# Substitutions in a minibinder against a bacterial DUF1858 domain-containing protein

The target is a bacterial DUF1858 domain-containing protein.

Target sequence: MENSGAVTEAETTTETKPQFTGQTTVGEALRIHPEAGLVLASFHLGGCSHCGINEIETLEQICMGYGVPLDALLASMNALLED

Starting binder sequence: HISRKDVDLEEFIRRFLRNGGKYATMRYRKDGAILFLYVRRDERRGELLLNAFYRDKERGIRVAPMAAPYKDSEESYRRVIRESMEELLRIVLN

Predicted complex (target, then binder):
Amino acid sequence: MENSGAVTEAETTTETKPQFTGQTTVGEALRIHPEAGLVLASFHLGGCSHCGINEIETLEQICMGYGVPLDALLASMNALLED
Amino acid sequence: HISRKDVDLEEFIRRFLRNGGKYATMRYRKDGAILFLYVRRDERRGELLLNAFYRDKERGIRVAPMAAPYKDSEESYRRVIRESMEELLRIVLN
């Protein structure tokens, strides 16, 4: 009974939360769900300035830049993941 | 399914006006389906930016955005939101 298992501390707690957060990047969002880009476009995000939005920007950053309520975007994004 | 009769569009408009004509959201859930309504005012463009998002297991995801010009009056906000969102609801619910 010597294996204390001290290496499993951080990941267990974070997986109980919705997968999209304000800190999720655009690139991560597109990898998590194929329709994430459609949801972003429906909020008038990433219009014509750069069609391939800078993938390292977070959802919070793009919401702030476009004046979109982050809570509204996250509700729609996380609805993609509900069964 | 969520159908047009489940949606209280007049309440959505009232929420927008109670928020000082800046934005409104409204969410519906029924029978495993989800519908989100969104509008915000873009003063620089003189437009309302609207969106309807619908998801159910049978049809998947349907999304429709719209930008619509407005005049700075309560009557204009009511008319523009009502007309625009009716069209978006037709697109995503049918």

All structures and effects on binding described here are computed predictions, presumably reasonable but not measured.

## 1. Y23W

The predicted result of Y23W is essentially unaltered binding. Y23, on the binder's first strand, rests against target P69, and tryptophan does the same. Either aromatic side chain offers a flat face to the proline ring, and the larger one finds no additional partner here. The starting design remains the parent sequence, the best design so far and the one from which the next mutant is made.

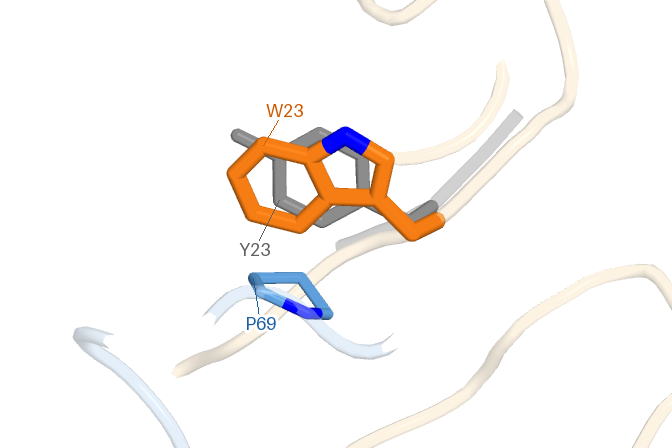
Y23W beside target P69, with the old side chain in gray, the new one in orange and the target in blue. Throughout, dashed lines are the polar contacts of just the one model drawn; the description keeps to bonds found in a majority of the models.

## 2. R29L and R55M

For the mutant combining R29L and R55M, the prediction is weakened binding relative to the parent sequence. Binder R29, on the first strand, forms a salt bridge with target E82, while binder R55, on the third, hydrogen-bonds to the backbone of that glutamate. With both replaced, the binder cannot be placed reliably on the target.

Leucine and methionine side chains offer neither a positive charge nor a hydrogen-bond donor, which plausibly explains the decline, although their separate effects are unknown. Neither substitution is kept.

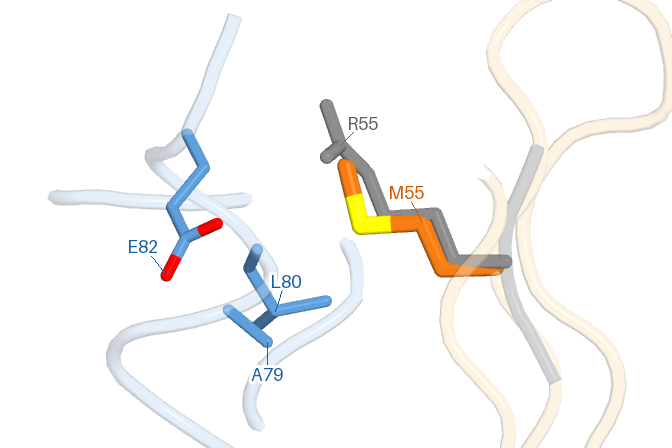
R55M near target A79, L80 and E82, with the mutant laid onto the pose of the parent sequence.

## 3. L49R and L50F

Computed against the parent sequence, L49R with L50F is neutral for binding. Both positions lie on the binder's third strand and meet target H44. Arginine at 49 leans against the histidine as leucine does, and phenylalanine at 50 preserves the backbone hydrogen bond to it. A bond made by the main chain need not depend on the side chain, which is consistent with this result. The pair is not carried forward.

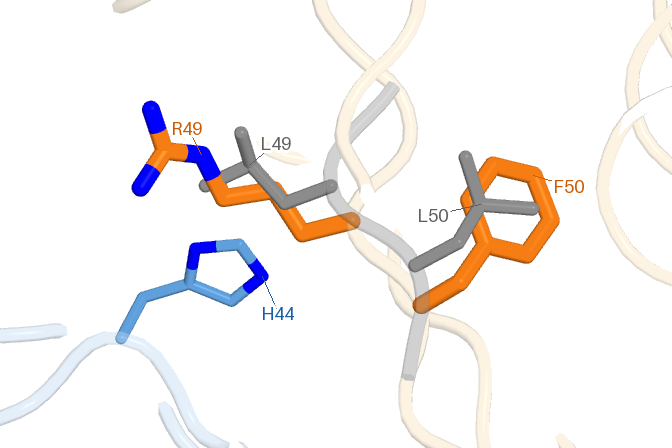
L49R and L50F beside target H44.

## 4. L50V

The modelled interface of L50V is likely about as good as that of the parent sequence. The backbone hydrogen bond from binder L50 to target H44 gives way to a glancing contact from valine. Since the loss carries no evident cost, this bond probably contributes little. The parent sequence stays as it is.

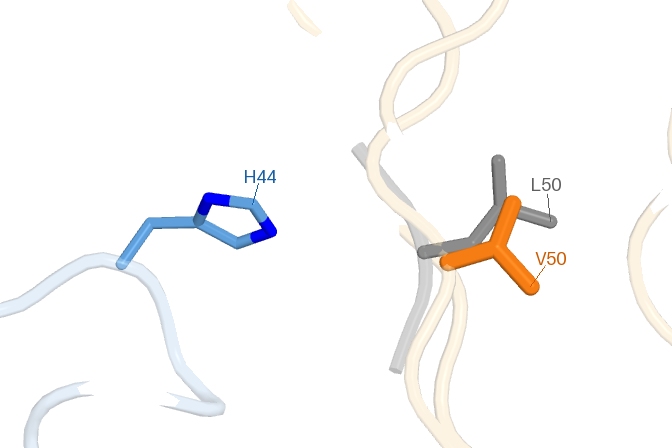
L50V beside target H44.

## 5. Y23W, F53M and R55K

Modelling suggests that, with Y23W, F53M and R55K together, the binder gains affinity for the target. Binder W23 keeps the tyrosine's contact with target P69. On the third strand, F53 lies against target V39 and L80, whereas M53 settles against target S76. Binder K55 retains the arginine's hydrogen bond to the backbone of target E82 and adds packing against target A79 and L80.

Lysine may suit this site because its flexible hydrocarbon stem can lie along nonpolar residues while its amino group reaches a backbone carbonyl. Y23W alone is neutral, which points toward the other two substitutions, but neither is isolated and all three could act jointly. This mutant becomes the parent sequence.

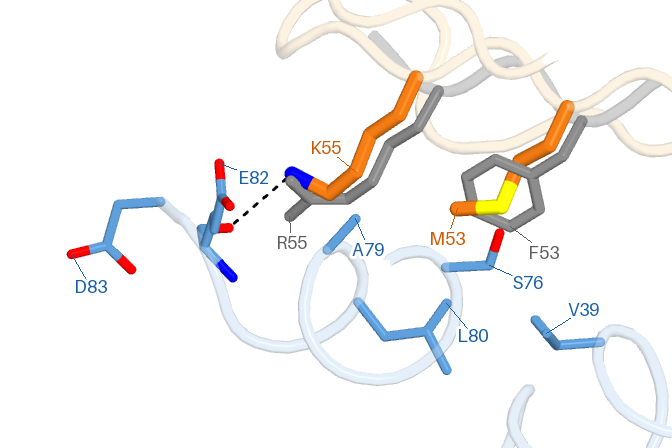
R55K and F53M with target V39, S76, A79, L80, E82 and D83.

## 6. Y38S, L49P and K55M

What Y38S, L49P and K55M produce is much weaker predicted binding. In the parent sequence, Y38 on the second strand covers target F43, P69 and A72. Binder L49 touches target H44, and binder K55 engages target A79, L80 and the E82 backbone. The mutant yields no dependable bound arrangement.

Each substitution has a plausible cost. Serine is too small to replace an aromatic ring, proline tends to disrupt a strand, and methionine cannot donate the lysine's hydrogen bond. The loss cannot be divided among them, and all three are discarded.

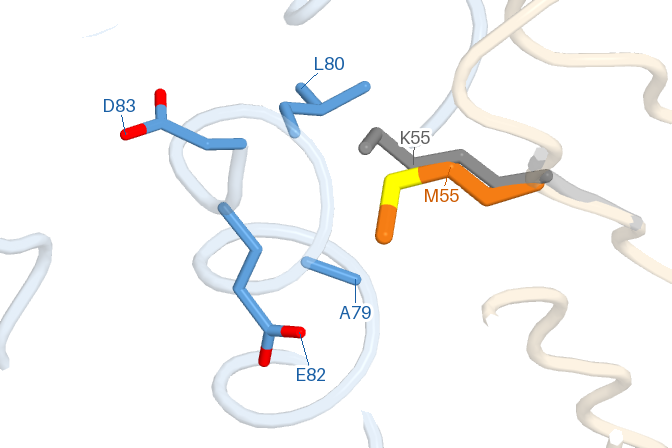
K55M near target A79, L80, E82 and D83, with the mutant laid onto the pose of the parent sequence.

## 7. L49R

For L49R alone, the prediction is improved binding relative to the parent sequence. Arginine lies against target H44 just as leucine does, so the local contact does not explain the gain. The differences appear elsewhere. Binder W23 reaches target A72, binder R27 forms a salt bridge with target E82, and binder I34 meets target A79. In exchange, binder R40 loses its hydrogen bond to the backbone of target F43, and binder M53 and K55 lose their packing against target S76 and A79, respectively.

These scattered changes suggest that the binder sits somewhat differently. The neutral result for L49R in mutant 3 may reflect either the accompanying L50F or the earlier background. L49R joins the parent sequence.

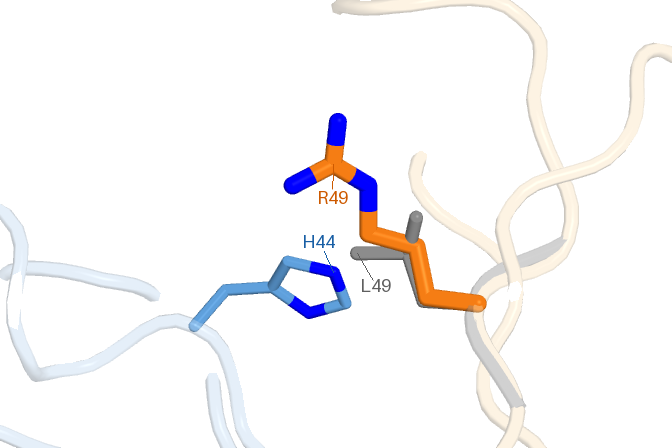
L49R beside target H44, with the previous binder laid onto the new pose.

## 8. G32Y

In the computed comparison with the parent sequence, G32Y leaves binding about level. Position 32 lies in a binder loop, and neither glycine nor tyrosine holds a persistent contact with the target. The added ring presumably brings no benefit because it finds no surface to settle on. Glycine is retained.

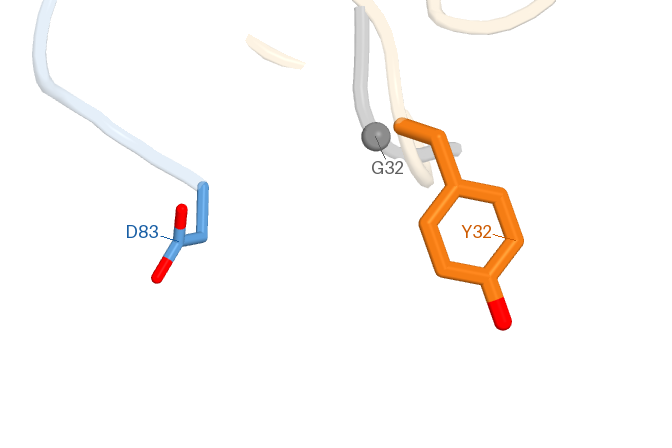
G32Y shown with target D83.

## 9. K55V

The modelled interface of K55V is likely far worse than that of the parent sequence. Binder K55 lies against target L80 and hydrogen-bonds to the backbone of target E82, but with valine the position of the whole binder becomes uncertain.

This mutant isolates position 55, which changes only alongside other positions in mutants 2 and 6. Valine is generally comfortable in a strand, so the likelier problem is that it lacks both the reach and the donor group shared by lysine and arginine. Lysine stays.

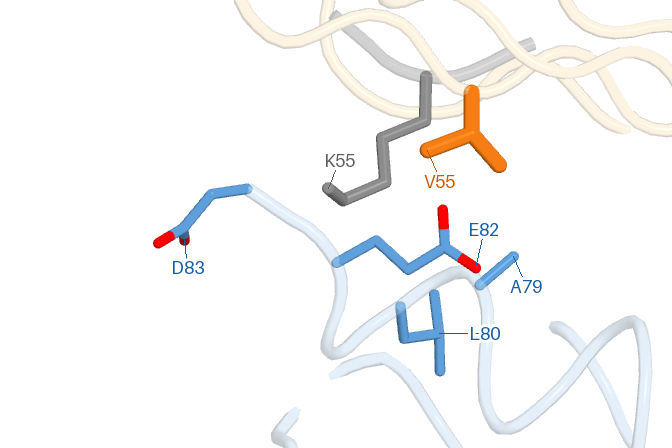
K55V with target A79, L80, E82 and D83.

## 10. L50V and M66Q

Modelling suggests that, upon L50V and M66Q, the binder loses affinity. In the parent sequence, binder L50 only grazes target S42, and binder M66, on the fourth strand, only grazes target H44. Neither replacement maintains a contact.

Such marginal contacts do not readily explain the decline. The neutrality of L50V in mutant 4 casts some suspicion on M66Q, but the background has since changed and M66Q is not tested alone. The pair is dropped.

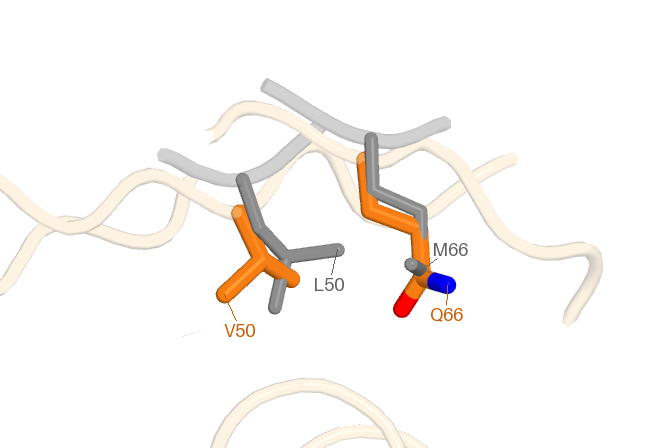
M66Q and L50V on the binder, with no target residue close enough to be drawn.

## 11. G32N

The expected result of G32N is much the same binding as before. Like glycine and tyrosine, asparagine at this loop position forms no lasting contact with the target. Nearby, binder I34 loses its packing against target A79 without an evident penalty. Position 32 thus appears tolerant of quite different side chains, and the parent sequence is unchanged.

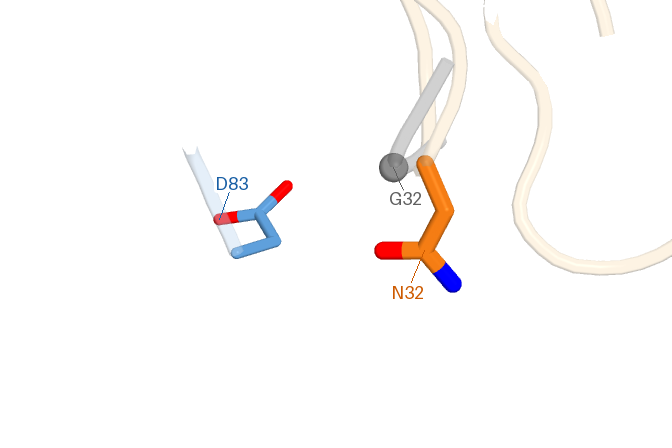
G32N shown with target D83.

## 12. R29H and K55N

For R29H with K55N, the prediction is greatly weakened binding relative to the parent sequence. Binder R29 by now forms salt bridges with both target E82 and D83, while binder K55 contacts target L80 and the E82 backbone. No trustworthy placement emerges for the mutant.

Histidine is shorter than arginine and mostly uncharged at neutral pH. Asparagine can donate a hydrogen bond but may fall short of the carbonyl that lysine reaches. Because K55V alone is so damaging, the change at 55 might be sufficient, and the cost of R29H remains unresolved. Neither is adopted.

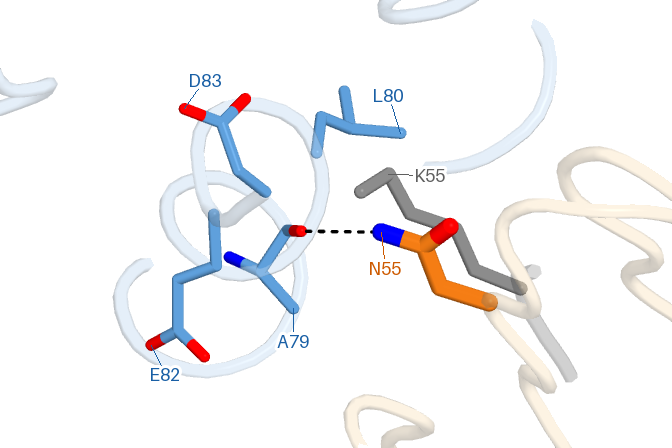
K55N with target A79, L80, E82 and D83.

## 13. M53Q

Computed against the parent sequence, M53Q is strongly negative for binding. Binder M53 lightly brushes target V39, S76, A79 and L80. Glutamine instead hydrogen-bonds to both the side chain and the backbone of target S76, and binder I34 loses its contact with target A79.

New hydrogen bonds do not guarantee a better interface. This patch is largely nonpolar, and the cost of removing water from an amide probably exceeds what the bonds return. That reading also fits the accommodation of phenylalanine and methionine here. Methionine is kept.

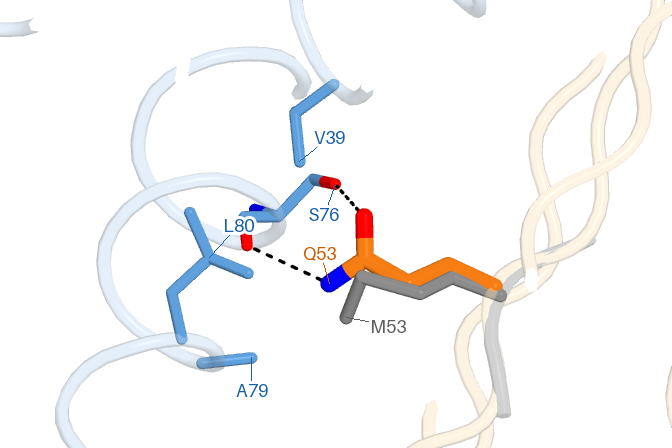
M53Q among target V39, S76, A79 and L80.

## 14. F36N and I61L

With F36N and I61L, the modelled interface is likely better than that of the parent sequence. On the binder's second strand, F36 presses against target A75 and S76, whereas N36 only skims these residues and target A79. On the fourth strand, I61 contacts target E35, while L61 also reaches target L38 and L80. Binder M53 now fits closely against target V39, S76 and A79.

Leucine branches farther from the backbone than isoleucine and may match the helical surface better. Removing the phenyl ring at 36 could also let M53 approach more closely. Neither substitution is tested separately, and both enter the parent sequence.

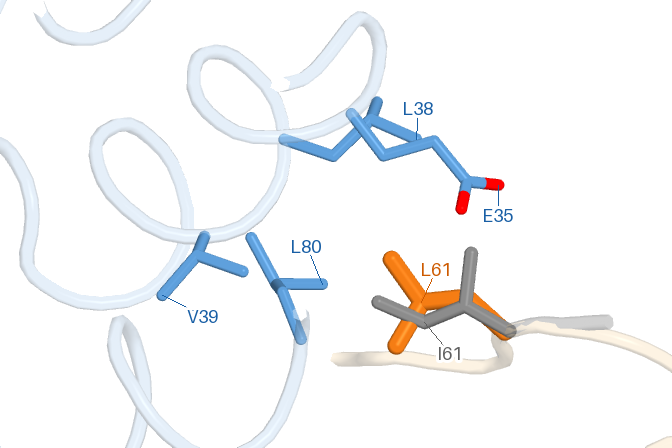
I61L with target E35, L38, V39 and L80.

## 15. W23L, T25I and N51Y

Modelling suggests that, with W23L, T25I and N51Y, the binder loses much of its affinity. On the first strand of the parent sequence, W23 covers target P69 and A72, and T25 also meets target A72. Binder N51, on the third strand, nestles against target S42 and F43 and hydrogen-bonds to the serine's side chain and backbone. The mutant has no well-defined bound position.

A compact amide can make these close polar contacts, whereas tyrosine probably crowds the site. The loss of the aromatic face at 23 and the added bulk at 25 may also contribute. None of the three is retained.

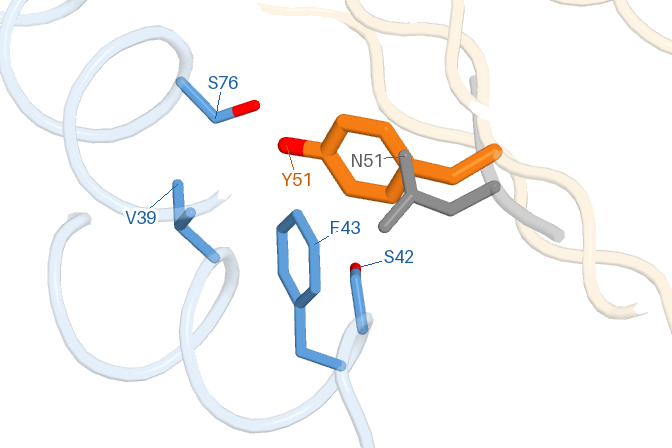
N51Y with target V39, S42, F43 and S76.

## 16. W23S, N51F and V63N

What W23S, N51F and V63N produce is far weaker predicted binding. Besides altering binder W23 and N51 again, this mutant replaces V63, which sits on the fourth strand against target L38. The complex again cannot be modelled with confidence.

Serine offers little surface to target P69 and A72, the phenylalanine side chain cannot reproduce the hydrogen bonds to target S42, and asparagine would put a polar group against target L38. This mutant and the preceding one both change positions 23 and 51, so neither position can be singled out. The parent sequence stands.

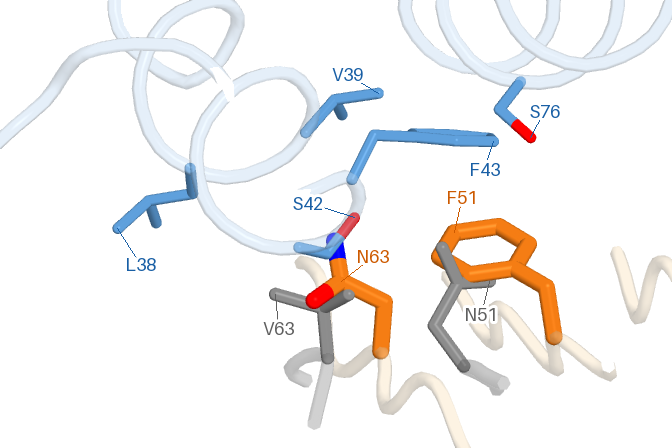
N51F and V63N with target L38, V39, S42, F43 and S76.

## The final design and the target's preferences

The best design is mutant 14, which carries Y23W, F36N, L49R, F53M, R55K and I61L. It is predicted to bind far better than the starting design, and its interface is modelled with confidence.

Final binder sequence: HISRKDVDLEEFIRRFLRNGGKWATMRYRKDGAILNLYVRRDERRGELRLNAMYKDKERGLRVAPMAAPYKDSEESYRRVIRESMEELLRIVLN

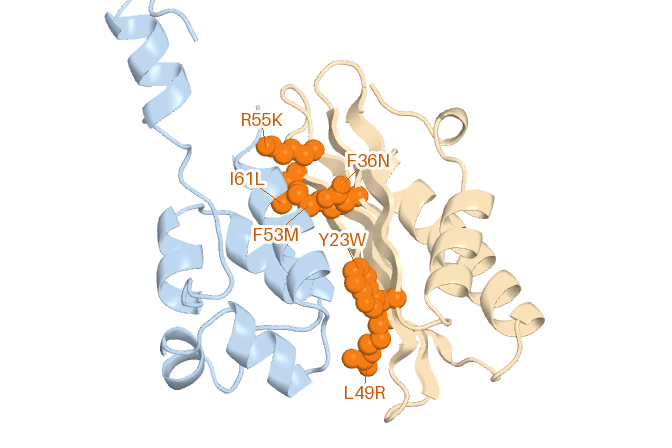
The whole final complex, with the target in pale blue, the binder in pale orange and the side chains that differ from the start as orange spheres.

At the target's acidic C-terminal end, the predictions favor long, positively charged side chains. Binder K55 hydrogen-bonds to the backbone of target A79, L80 and E82. Binder R27 and R29 form salt bridges with target E82, and R29 also bonds to the backbone of target D83. Of these positions, 55 has the most direct support.

Across the target's helices, they favor nonpolar side chains of suitable shape: methionine at binder position 53 against target V39, S76, A79 and L80, leucine at 61 against target E35, L38 and L80, and valine at 63 against target L38. Aromatic binder residues W23 and Y38 cover target P69 and A72, whereas a ring at binder position 36 appears dispensable, at least alongside L61. Binder N51 supplies a small amide for target S42, and arginine is preferred to leucine at binder position 49, beside target H44, in the later background.

The predictions argue most clearly against a short nonpolar residue at binder position 55 and a polar amide at 53. Less directly, because the evidence comes from combined substitutions, they disfavor aromatic bulk at 51, smaller nonaromatic residues at 23 and 38, proline at 49 and loss of charge at 29. The substitutions tried at loop position 32 offer no predicted gain.